The target was the Acetobacter chemotaxis protein CheW: MPSTENNRNTAPPAQILTFQVGGQIYGLGLLSVVEIGNWSEIRPLPAAPHYIAGVINVRGTALSVVDMGIFFKERAQRAEKAAHTSIILVDLGAVRVGLLVDRVCDIVSMQGVEIQPVPAAGGRESGKVLSGLAIIGDDIIGLLDLPAFGASIELPNVTANMLNH

The starting design was a 66-residue minibinder: SSDLSEEEQIERRAEEKREENLAVIEFLKALLKTFAGRNSPDDKRIKKIFKKNLKEVFEENERLAQ

The two are predicted to dock like this:
């Protein structure tokens, strides 16, 4: 592809939704967001991986929820819900999942933003699902690579277990 | 060869951005509809974030049309 206008049509998402997990700020492509809410009834799944907070019911459909604080290893155990916690429903293509985060922060433009690489040998598990580090204002924002994130998680079969009553 | 002048390349870039922005506008409108009737303090804060972004994208598109 030449360096002309065609590259601009296939560029990464122009805008990201930013959110906070622990002391860190992350972002994901805005157009992958399905819905944001605070589903108070997260039903635990004892046999699921420790980063799975449970299942929520979104208009009759059961969706797994990933506790991003546990996934990013910001905490070993699920904390009691803070007043600002939210669940971001994202479209991973084959499946939709909820991301339980500490706070939804903003929508920001990626136009003209410098993106630094994440060291592959950095040893942090959060770096394995980040596509880069964006510097926006005073913040360093970890850009969540949704395909890599989806490949990194084990999702239980929630539809058979939760909706077949 | 130079099938497109610099002015034509700039106009094509602007047209492509306008089309991209229209898709974002429709996306944000649909996302805001999921907040209908929701009025918790956090719901209000998040709606404000989306409404602000919708306004900014709409205004950018008007500038690109000039």
């Amino acid at each position: 592809m030449p360096s002309t206008e065609n590259n601009r049509n296939t560029a990464p998402p122009a805008q990201i939704l930013t959110f906070q997990v622990g002391g860190q700020i992350y972002g994901l492509g805005l157009l992958s967001v399905v819905e944001i809410g605070n589903w108070s009834e997260i039903r635990p799944l004892p046999a699921a991986p420790h980063y799975i907070a449970g299942v929520i019911n979104v208009r009759g459909t059961a969706l797994s929820v990933v506790d991003m604080g546990i996934f990013f290893k910001e905490r070993a155990q699920r904390a009691e819900k803070a007043a600002h916690t939210s669940i971001i429903l994202v479209d991973l293509g084959a499946v939709r999942v909820g991301l339980l985060v500490d706070r939804v922060c903003d929508i920001v433009s990626m136009q003209g933003v410098e993106i630094q690489p994440v060291p592959a040998a950095g040893g942090r598990e959060s770096g394995k699902v980040l596509s880069g580090l964006a510097i926006i204002g005073d913040d360093i924002i970890g850009l969540l690579d949704l395909p890599a994130f989806g490949a990194s998680i084990e999702l239980p079969n929630v539809t058979a277990n939760m909706l077949n009553h | 060869s130079s099938d497109l002048s610099e002015e034509e390349q700039i106009e094509r870039r602007a047209e492509e951005k306008r089309e991209e922005n229209l898709a974002v506008i429709e996306f944000l409108k649909a996302l805001l509809k999921t907040f209908a009737g929701r009025n918790s303090p956090d719901d209000k804060r998040i709606k404000k974030i989306f409404k602000k972004n919708l306004k900014e994208v709409f205004e950018e598109n008007e500038r690109l049309a000039q």

All structures here were computed rather than measured, so read every effect on binding as a prediction.

The site on CheW combined strands around Ile36 and Val104 with a helical patch at Leu30 and Leu31. On the binder's first helix, Phe27 lay against target Leu30, Leu31 and Val33, while binder Leu31 and Thr34 met target Val33 and Glu35, respectively. Arg38, in the binder's loop, hydrogen-bonded to the backbone of target Ile36.

On the binder's second helix, Ile46, Ile49 and Phe50 together covered target Ile36, Val104, Asp106 and Ile107. Binder Asp42 hydrogen-bonded to target Ser86, and binder Asn53 to target Gln15. Binder Arg45 bonded to the backbone of target Val104, but also rested against target Arg103, another positive charge.

## Variant 1

Arg13→Trp, Arg45→Ile and Ile49→Val sent computed binding sharply down from the starting design, and the binder adopted a different pose. Ile45 lost the arginine's bond to the target Val104 backbone and only grazed target Leu31. Position 49 moved from target Asp106 and Ile107 to Val34, while position 13, previously without a stable partner, brushed target Ser40. An isoleucine side chain cannot donate a hydrogen bond, so an anchor may have been lost, but the mutations were not separated. The starting sequence remained the working design.

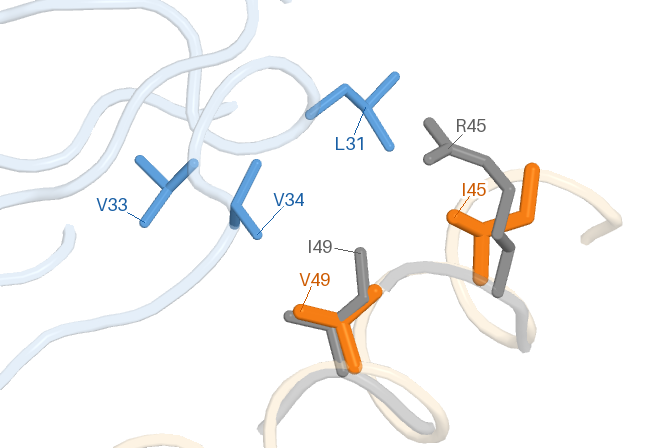
Ile49→Val and Arg45→Ile near target Leu31, Val33 and Val34, with the old binder overlaid on the new pose (old side chains gray, new ones orange, target residues blue). These views use one predicted model apiece and draw its polar contacts as dashes; only those that persist from model to model count as bonds in the text.

## Variant 2

With Lys52→Arg, computed binding was essentially unchanged. The lysine had no consistent contact, whereas the arginine formed a salt bridge with target Asp106. Meanwhile, binder Asn53 lost its hydrogen bond to target Gln15. Salt bridges at an interface edge often add little because water already solvates both charges well, which may have applied here. The mutation was not kept.

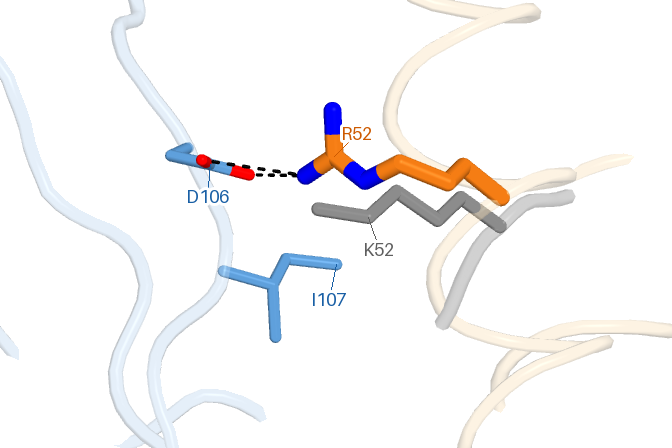
Lys52→Arg beside target Asp106 and Ile107.

## Variant 3

Phe35→Leu, Arg38→Lys and Ile46→Val made the modelled interface deteriorate severely, leaving no reliable placement for the binder. In the working design, Phe35 had grazed target Ile36, binder Arg38 had bonded to that residue's backbone, and binder Ile46 had covered target Ile36 and Val104. Each swap looks conservative, but all shortened side chains around the same target residue, so their costs may have added up. None was retained.

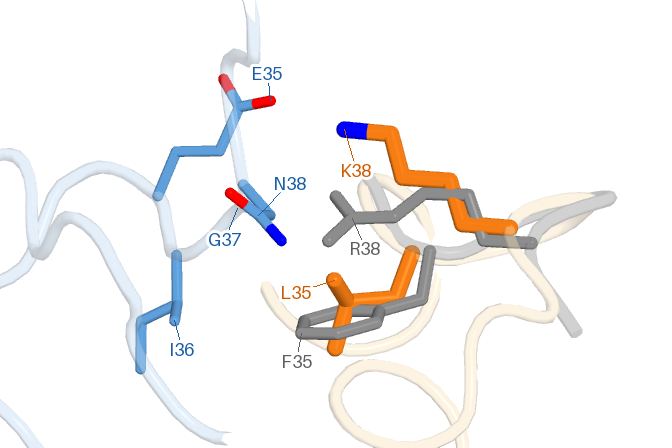
Arg38→Lys and Phe35→Leu, overlaid on the earlier pose, with target Glu35, Ile36, Gly37 and Asn38.

## Variant 4

After Leu4→Tyr, Phe35→Val and Ile46→Gln, computed binding went far down, and the variant was dropped without a dependable pose. Binder Leu4 had made no regular contact, making the other mutations likelier causes. Glutamine put a polar amide where isoleucine had met the hydrophobic target Ile36 and Val104, and valine removed the aromatic ring near target Ile36.

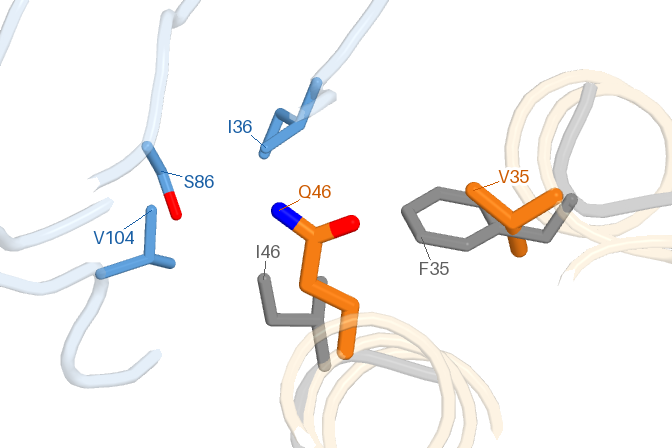
Ile46→Gln and Phe35→Val, placed in the earlier pose near target Ile36, Ser86 and Val104.

## Variant 5

Arg12→Leu left the modelled interface about as good as before. Neither side chain at this first-helix position engaged CheW consistently, which fits the neutral result. The working design kept Arg12.

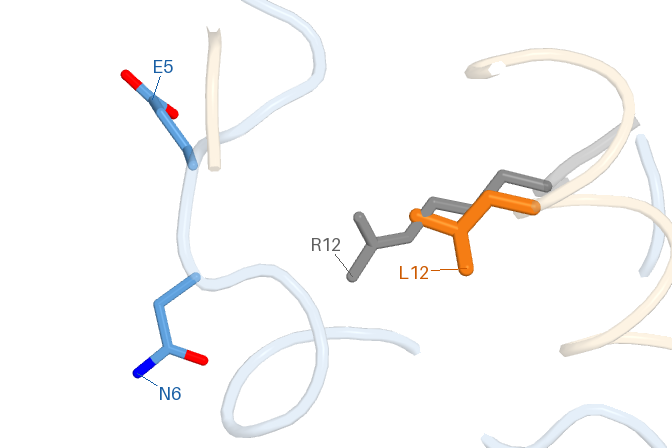
Arg12→Leu with target Glu5 and Asn6.

## Variant 6

Combining Arg12→Tyr, Arg13→Leu and Arg45→His drove computed binding steeply down, and the binder could not be placed with confidence. Of the original residues, only Arg45 had engaged the target consistently. Histidine might ease repulsion from target Arg103, but it is shorter and may not reach the target Val104 backbone. That explanation was not tested alone, and the set was discarded.

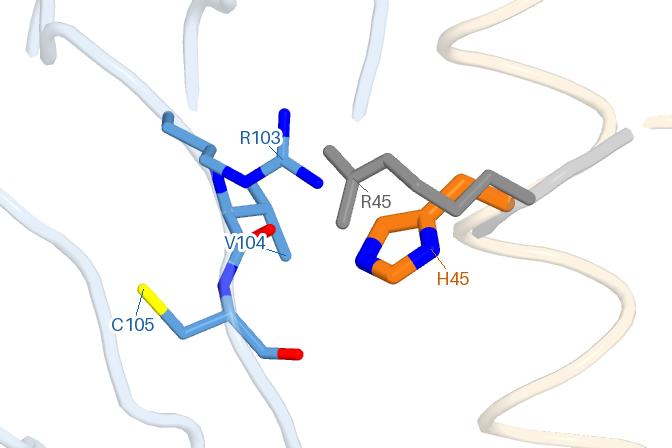
Arg45→His, superimposed on the earlier pose, beside target Arg103, Val104 and Cys105.

## Variant 7

Glu16→Arg, Val24→Tyr and Phe50→Leu caused a large deterioration of the modelled interface and were not kept. No trustworthy pose emerged, so only the old contacts offer clues. Binder Glu16 had no stable partner, Val24 had lightly touched target Gln15, and binder Phe50 had spanned target Ile36 and Ile107. Leucine may have underfilled that space, or tyrosine may have crowded the first helix.

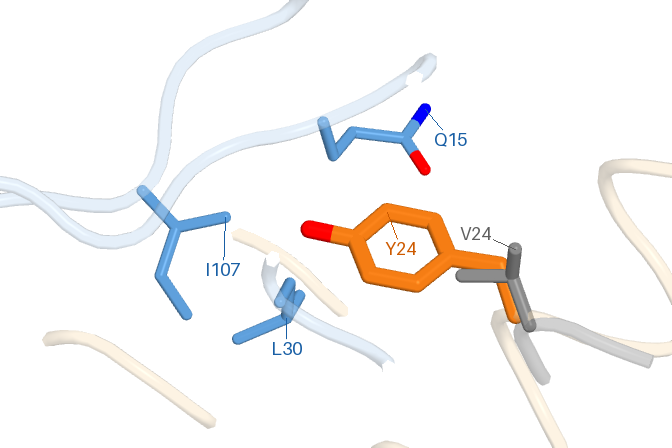
Val24→Tyr near target Gln15, Leu30 and Ile107.

## Variant 8

This variant carried Arg38→Tyr, Asn53→Met and Val57→Gln, and its computed binding went down heavily, with the pose left uncertain. Binder Arg38 and Asn53 had hydrogen-bonded to the target's Ile36 backbone and Gln15, respectively, while binder Val57 had just reached that glutamine. Disturbing these polar contacts together is a plausible cause. The working design stood.

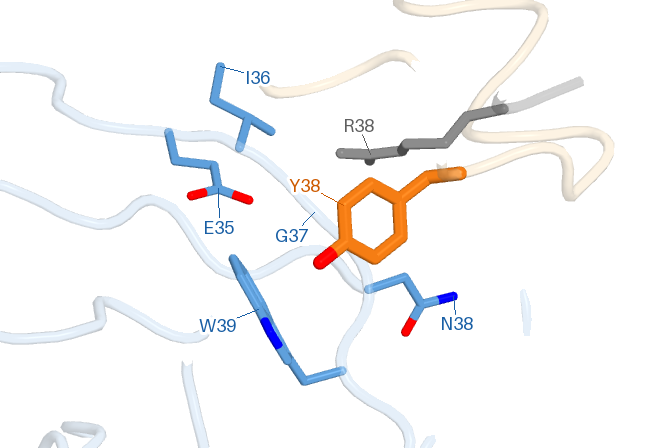
Arg38→Tyr alongside the target stretch from Glu35 to Trp39.

## Variant 9

Phe35→Lys alone made the modelled interface deteriorate drastically, and no convincing pose remained. The phenylalanine had only skimmed target Ile36, too little contact to explain such a loss. A charge may be poorly tolerated beside that hydrophobic residue, or the ring may have supported the binder's own fold. Phe35 stayed.

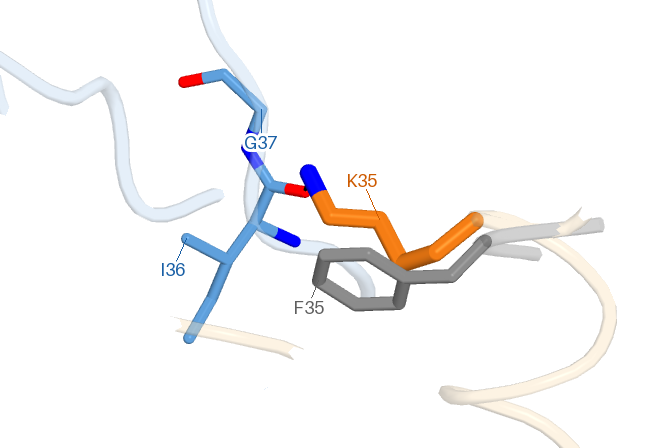
Phe35→Lys next to target Ile36 and Gly37.

## Variant 10

With Val24→Ser, computed binding went down sharply and the binder's position became unreliable. The valine's faint contact with target Gln15 does not account for this. Serine is smaller and more polar, so it may have removed hydrophobic support within the binder or at the interface edge. The valine was retained.

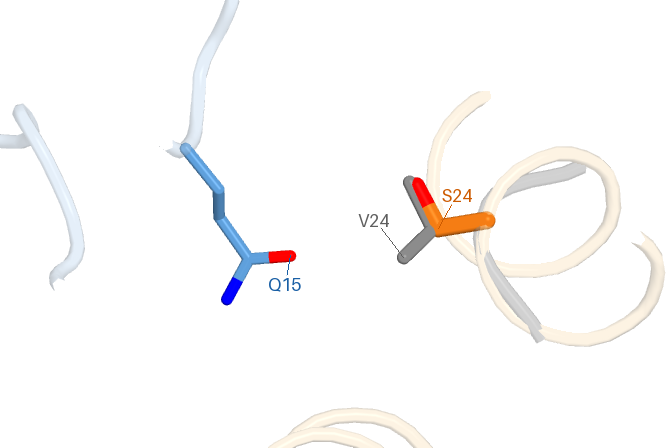
Val24→Ser, overlaid on the earlier pose, near target Gln15.

## Variant 11

Under Phe35→Met, Ile49→Phe and Val57→Ser, the modelled interface deteriorated greatly, with no well-defined pose. Binder Ile49 had sat against target Asp106 and Ile107, where a rigid ring might not fit. However, binder Phe35 had already proved sensitive, and Val57 had marginally contacted target Gln15, so the cause remained unresolved. The variant was set aside.

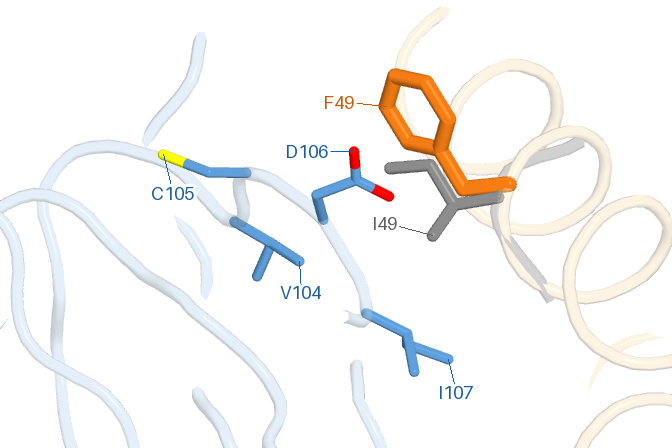
Ile49→Phe, placed in the earlier pose, along target Val104, Cys105, Asp106 and Ile107.

## Variant 12

On its own, Phe35→Leu brought computed binding down. Leucine brushed target Ile36 much as phenylalanine had, while the bond between binder Asn53 and target Gln15 disappeared. The loss was milder than with lysine, suggesting that hydrophobicity helps here and that the ring's size or shape adds something further. The working design again kept Phe35.

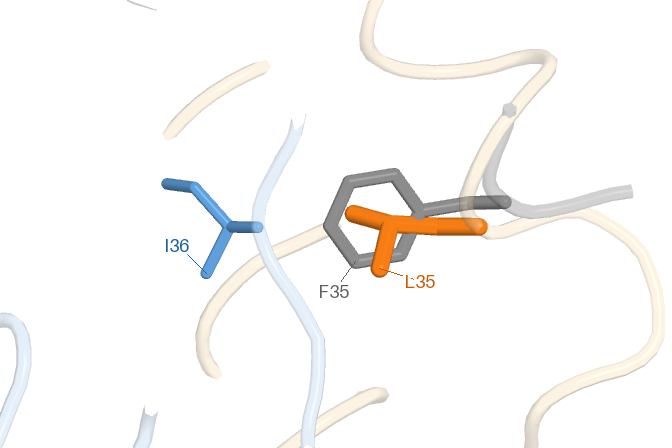
Phe35→Leu beside target Ile36.

## Variant 13

Phe50→Tyr pushed computed binding far down and left no credible pose. The original ring had lain against target Ile36 and Ile107. Tyrosine adds only a hydroxyl, but burying that group among hydrocarbon side chains costs hydration and needs extra room, either of which could explain the result. It was not carried forward.

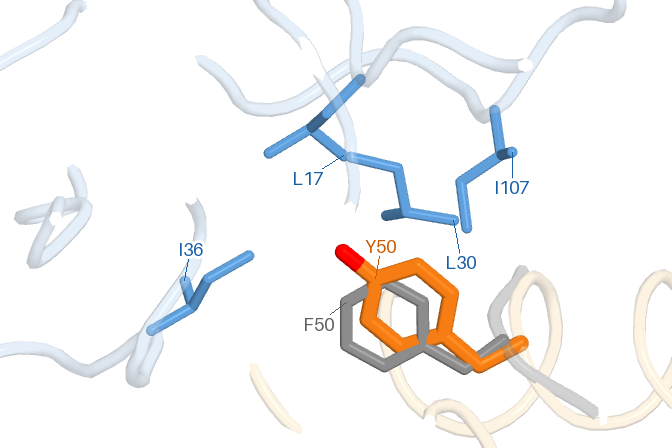
Phe50→Tyr, superimposed on the earlier pose, among target Leu17, Leu30, Ile36 and Ile107.

## Variant 14

Glu20→Gln, Val24→Tyr and Arg38→Asp came together, and the modelled interface deteriorated severely, leaving the binder without a reliable position. Binder Glu20 and Val24 had made glancing contacts with target Ala14 and Gln15. Aspartate is short and negative, so it could hardly replace arginine as a donor to the target Ile36 backbone, although tyrosine's bulk may also have mattered. None was adopted.

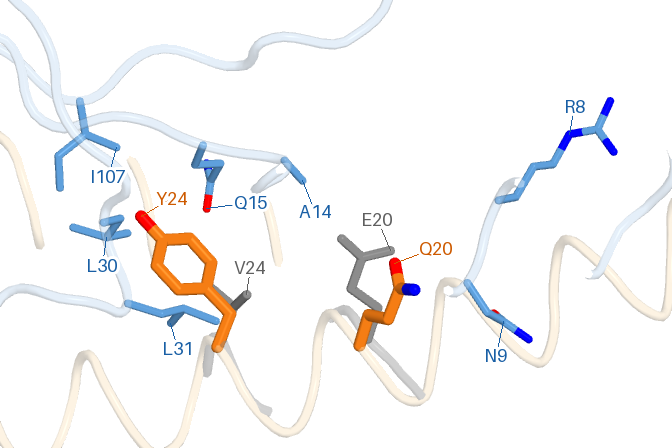
Val24→Tyr and Glu20→Gln, overlaid on the earlier pose, with target residues including Ala14, Gln15, Leu30 and Leu31.

## Variant 15

With Phe27→Val, computed binding went up by a large margin. Phenylalanine had contacted target Leu30, Leu31 and Val33, whereas valine met only target Leu31. Other binder residues gained packing, however: Ala23 against target Leu31, binder Leu31 against target Glu35, and binder Phe35 against target Ile36. The large ring had probably been holding the first helix away from the surface. Binder Asn53 lost its bond to target Gln15, suggesting that this bond was dispensable. This variant became the working design.

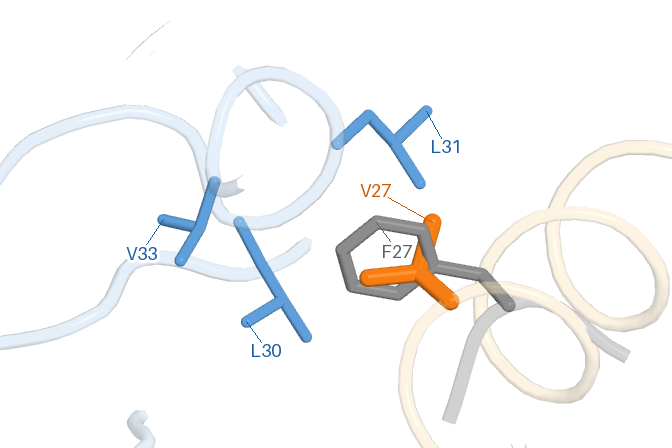
Phe27→Val near target Leu30, Leu31 and Val33.

## Variant 16

Introducing Glu20→Lys, Val27→Asp and Ile49→Ala took computed binding far down from the new working design, and no secure pose was found. Aspartate put a charge where valine had met target Leu31, and alanine removed most of the side chain covering target Asp106 and Ile107. Either seems a likelier cause than the charge reversal at binder position 20, which had scarcely reached target Ala14. The set was rejected.

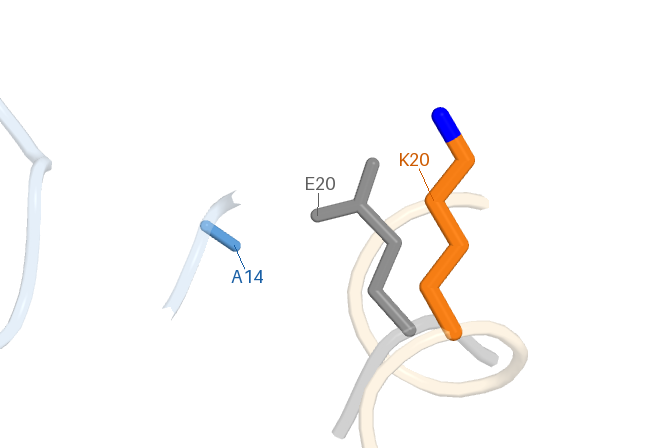
Glu20→Lys, placed in the earlier pose, beside target Ala14.

## Variant 17

Thr34→Asn, Asp42→Glu and Asn53→Val improved the modelled interface. In the working design, Asp42 had only grazed target His84 and Ser86. The longer glutamate packed against target His84 and formed a salt bridge with target Arg103, possibly offsetting that residue's repulsion of binder Arg45.

Binder Arg45 stopped packing against target Arg103 and gained a bond to the target Cys105 backbone, while binder Val27 reached target Leu30. The new Asn34 and Val53 kept their predecessors' contacts with target Glu35 and Ile107. Glu42 offers the most visible explanation, but its share was not isolated. All three mutations entered the working design.

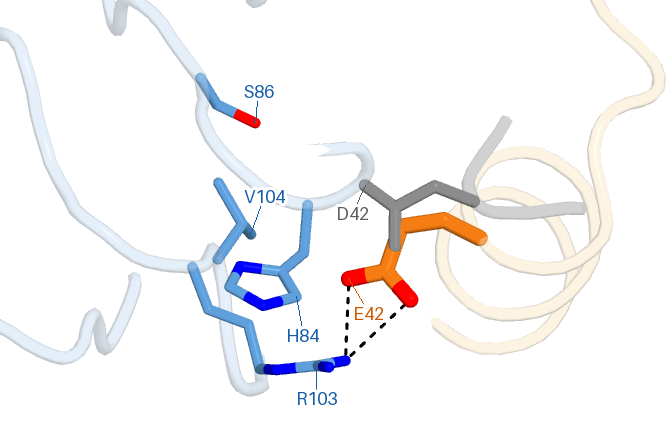
Asp42→Glu with target His84, Ser86, Arg103 and Val104.

## Variant 18

Val27→Met made computed binding go down. Valine had packed against target Leu30 and Leu31, and methionine kept only the latter. Binder Val24 also lost its packing with target Leu31, as did binder Leu31 with target Glu35. As with phenylalanine, a larger side chain seemed to keep its neighbours from settling. Val27 stayed.

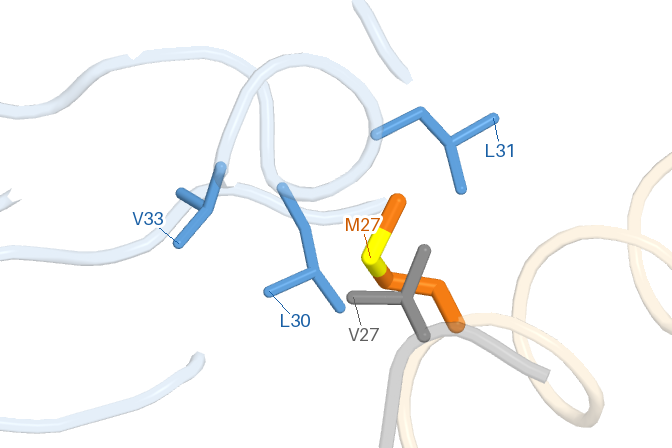
Val27→Met near target Leu30, Leu31 and Val33.

## The resulting design

The best design overall was variant 17: SSDLSEEEQIERRAEEKREENLAVIEVLKALLKNFAGRNSPEDKRIKKIFKKVLKEVFEENERLAQ

It carried Phe27→Val, Thr34→Asn, Asp42→Glu and Asn53→Val. Its interface was confidently modelled, and its computed binding was far above that of the start.

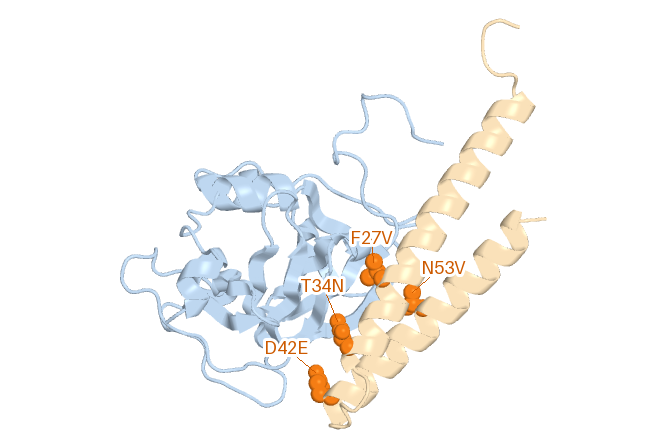
The whole final complex, with the target pale blue, the binder pale orange and the side chains that differ from the start as orange spheres.

For this face of CheW, the predictions favor close hydrophobic packing from both helices. On the binder's first helix, position 27 did best with a compact valine against target Leu30 and Leu31, supported by binder Ala23, Val24, Leu28 and Leu31. Binder position 35 preferred phenylalanine beside target Ile36. On the second helix, Ile46 covered target Val104, while binder Ile49, Phe50 and Val53 gathered around target Ile107.

Around that core, the favored model used long polar side chains. Binder Arg38 bonded to the target's Ile36 backbone and Asn38, binder Arg45 to the target's Val104 and Cys105 backbone, and binder Glu42 paired with target Arg103. These positions were only mutated in combinations, so their individual importance is less certain.

The predictions argue against extra bulk at binder position 27, serine at 24, lysine or leucine at 35, and a hydroxyl on the ring at 50. They also favor judging a side chain by how it lets its neighbours pack, since a lightly contacting residue could be hard to replace and a smaller one could improve the modelled fit of a whole helix.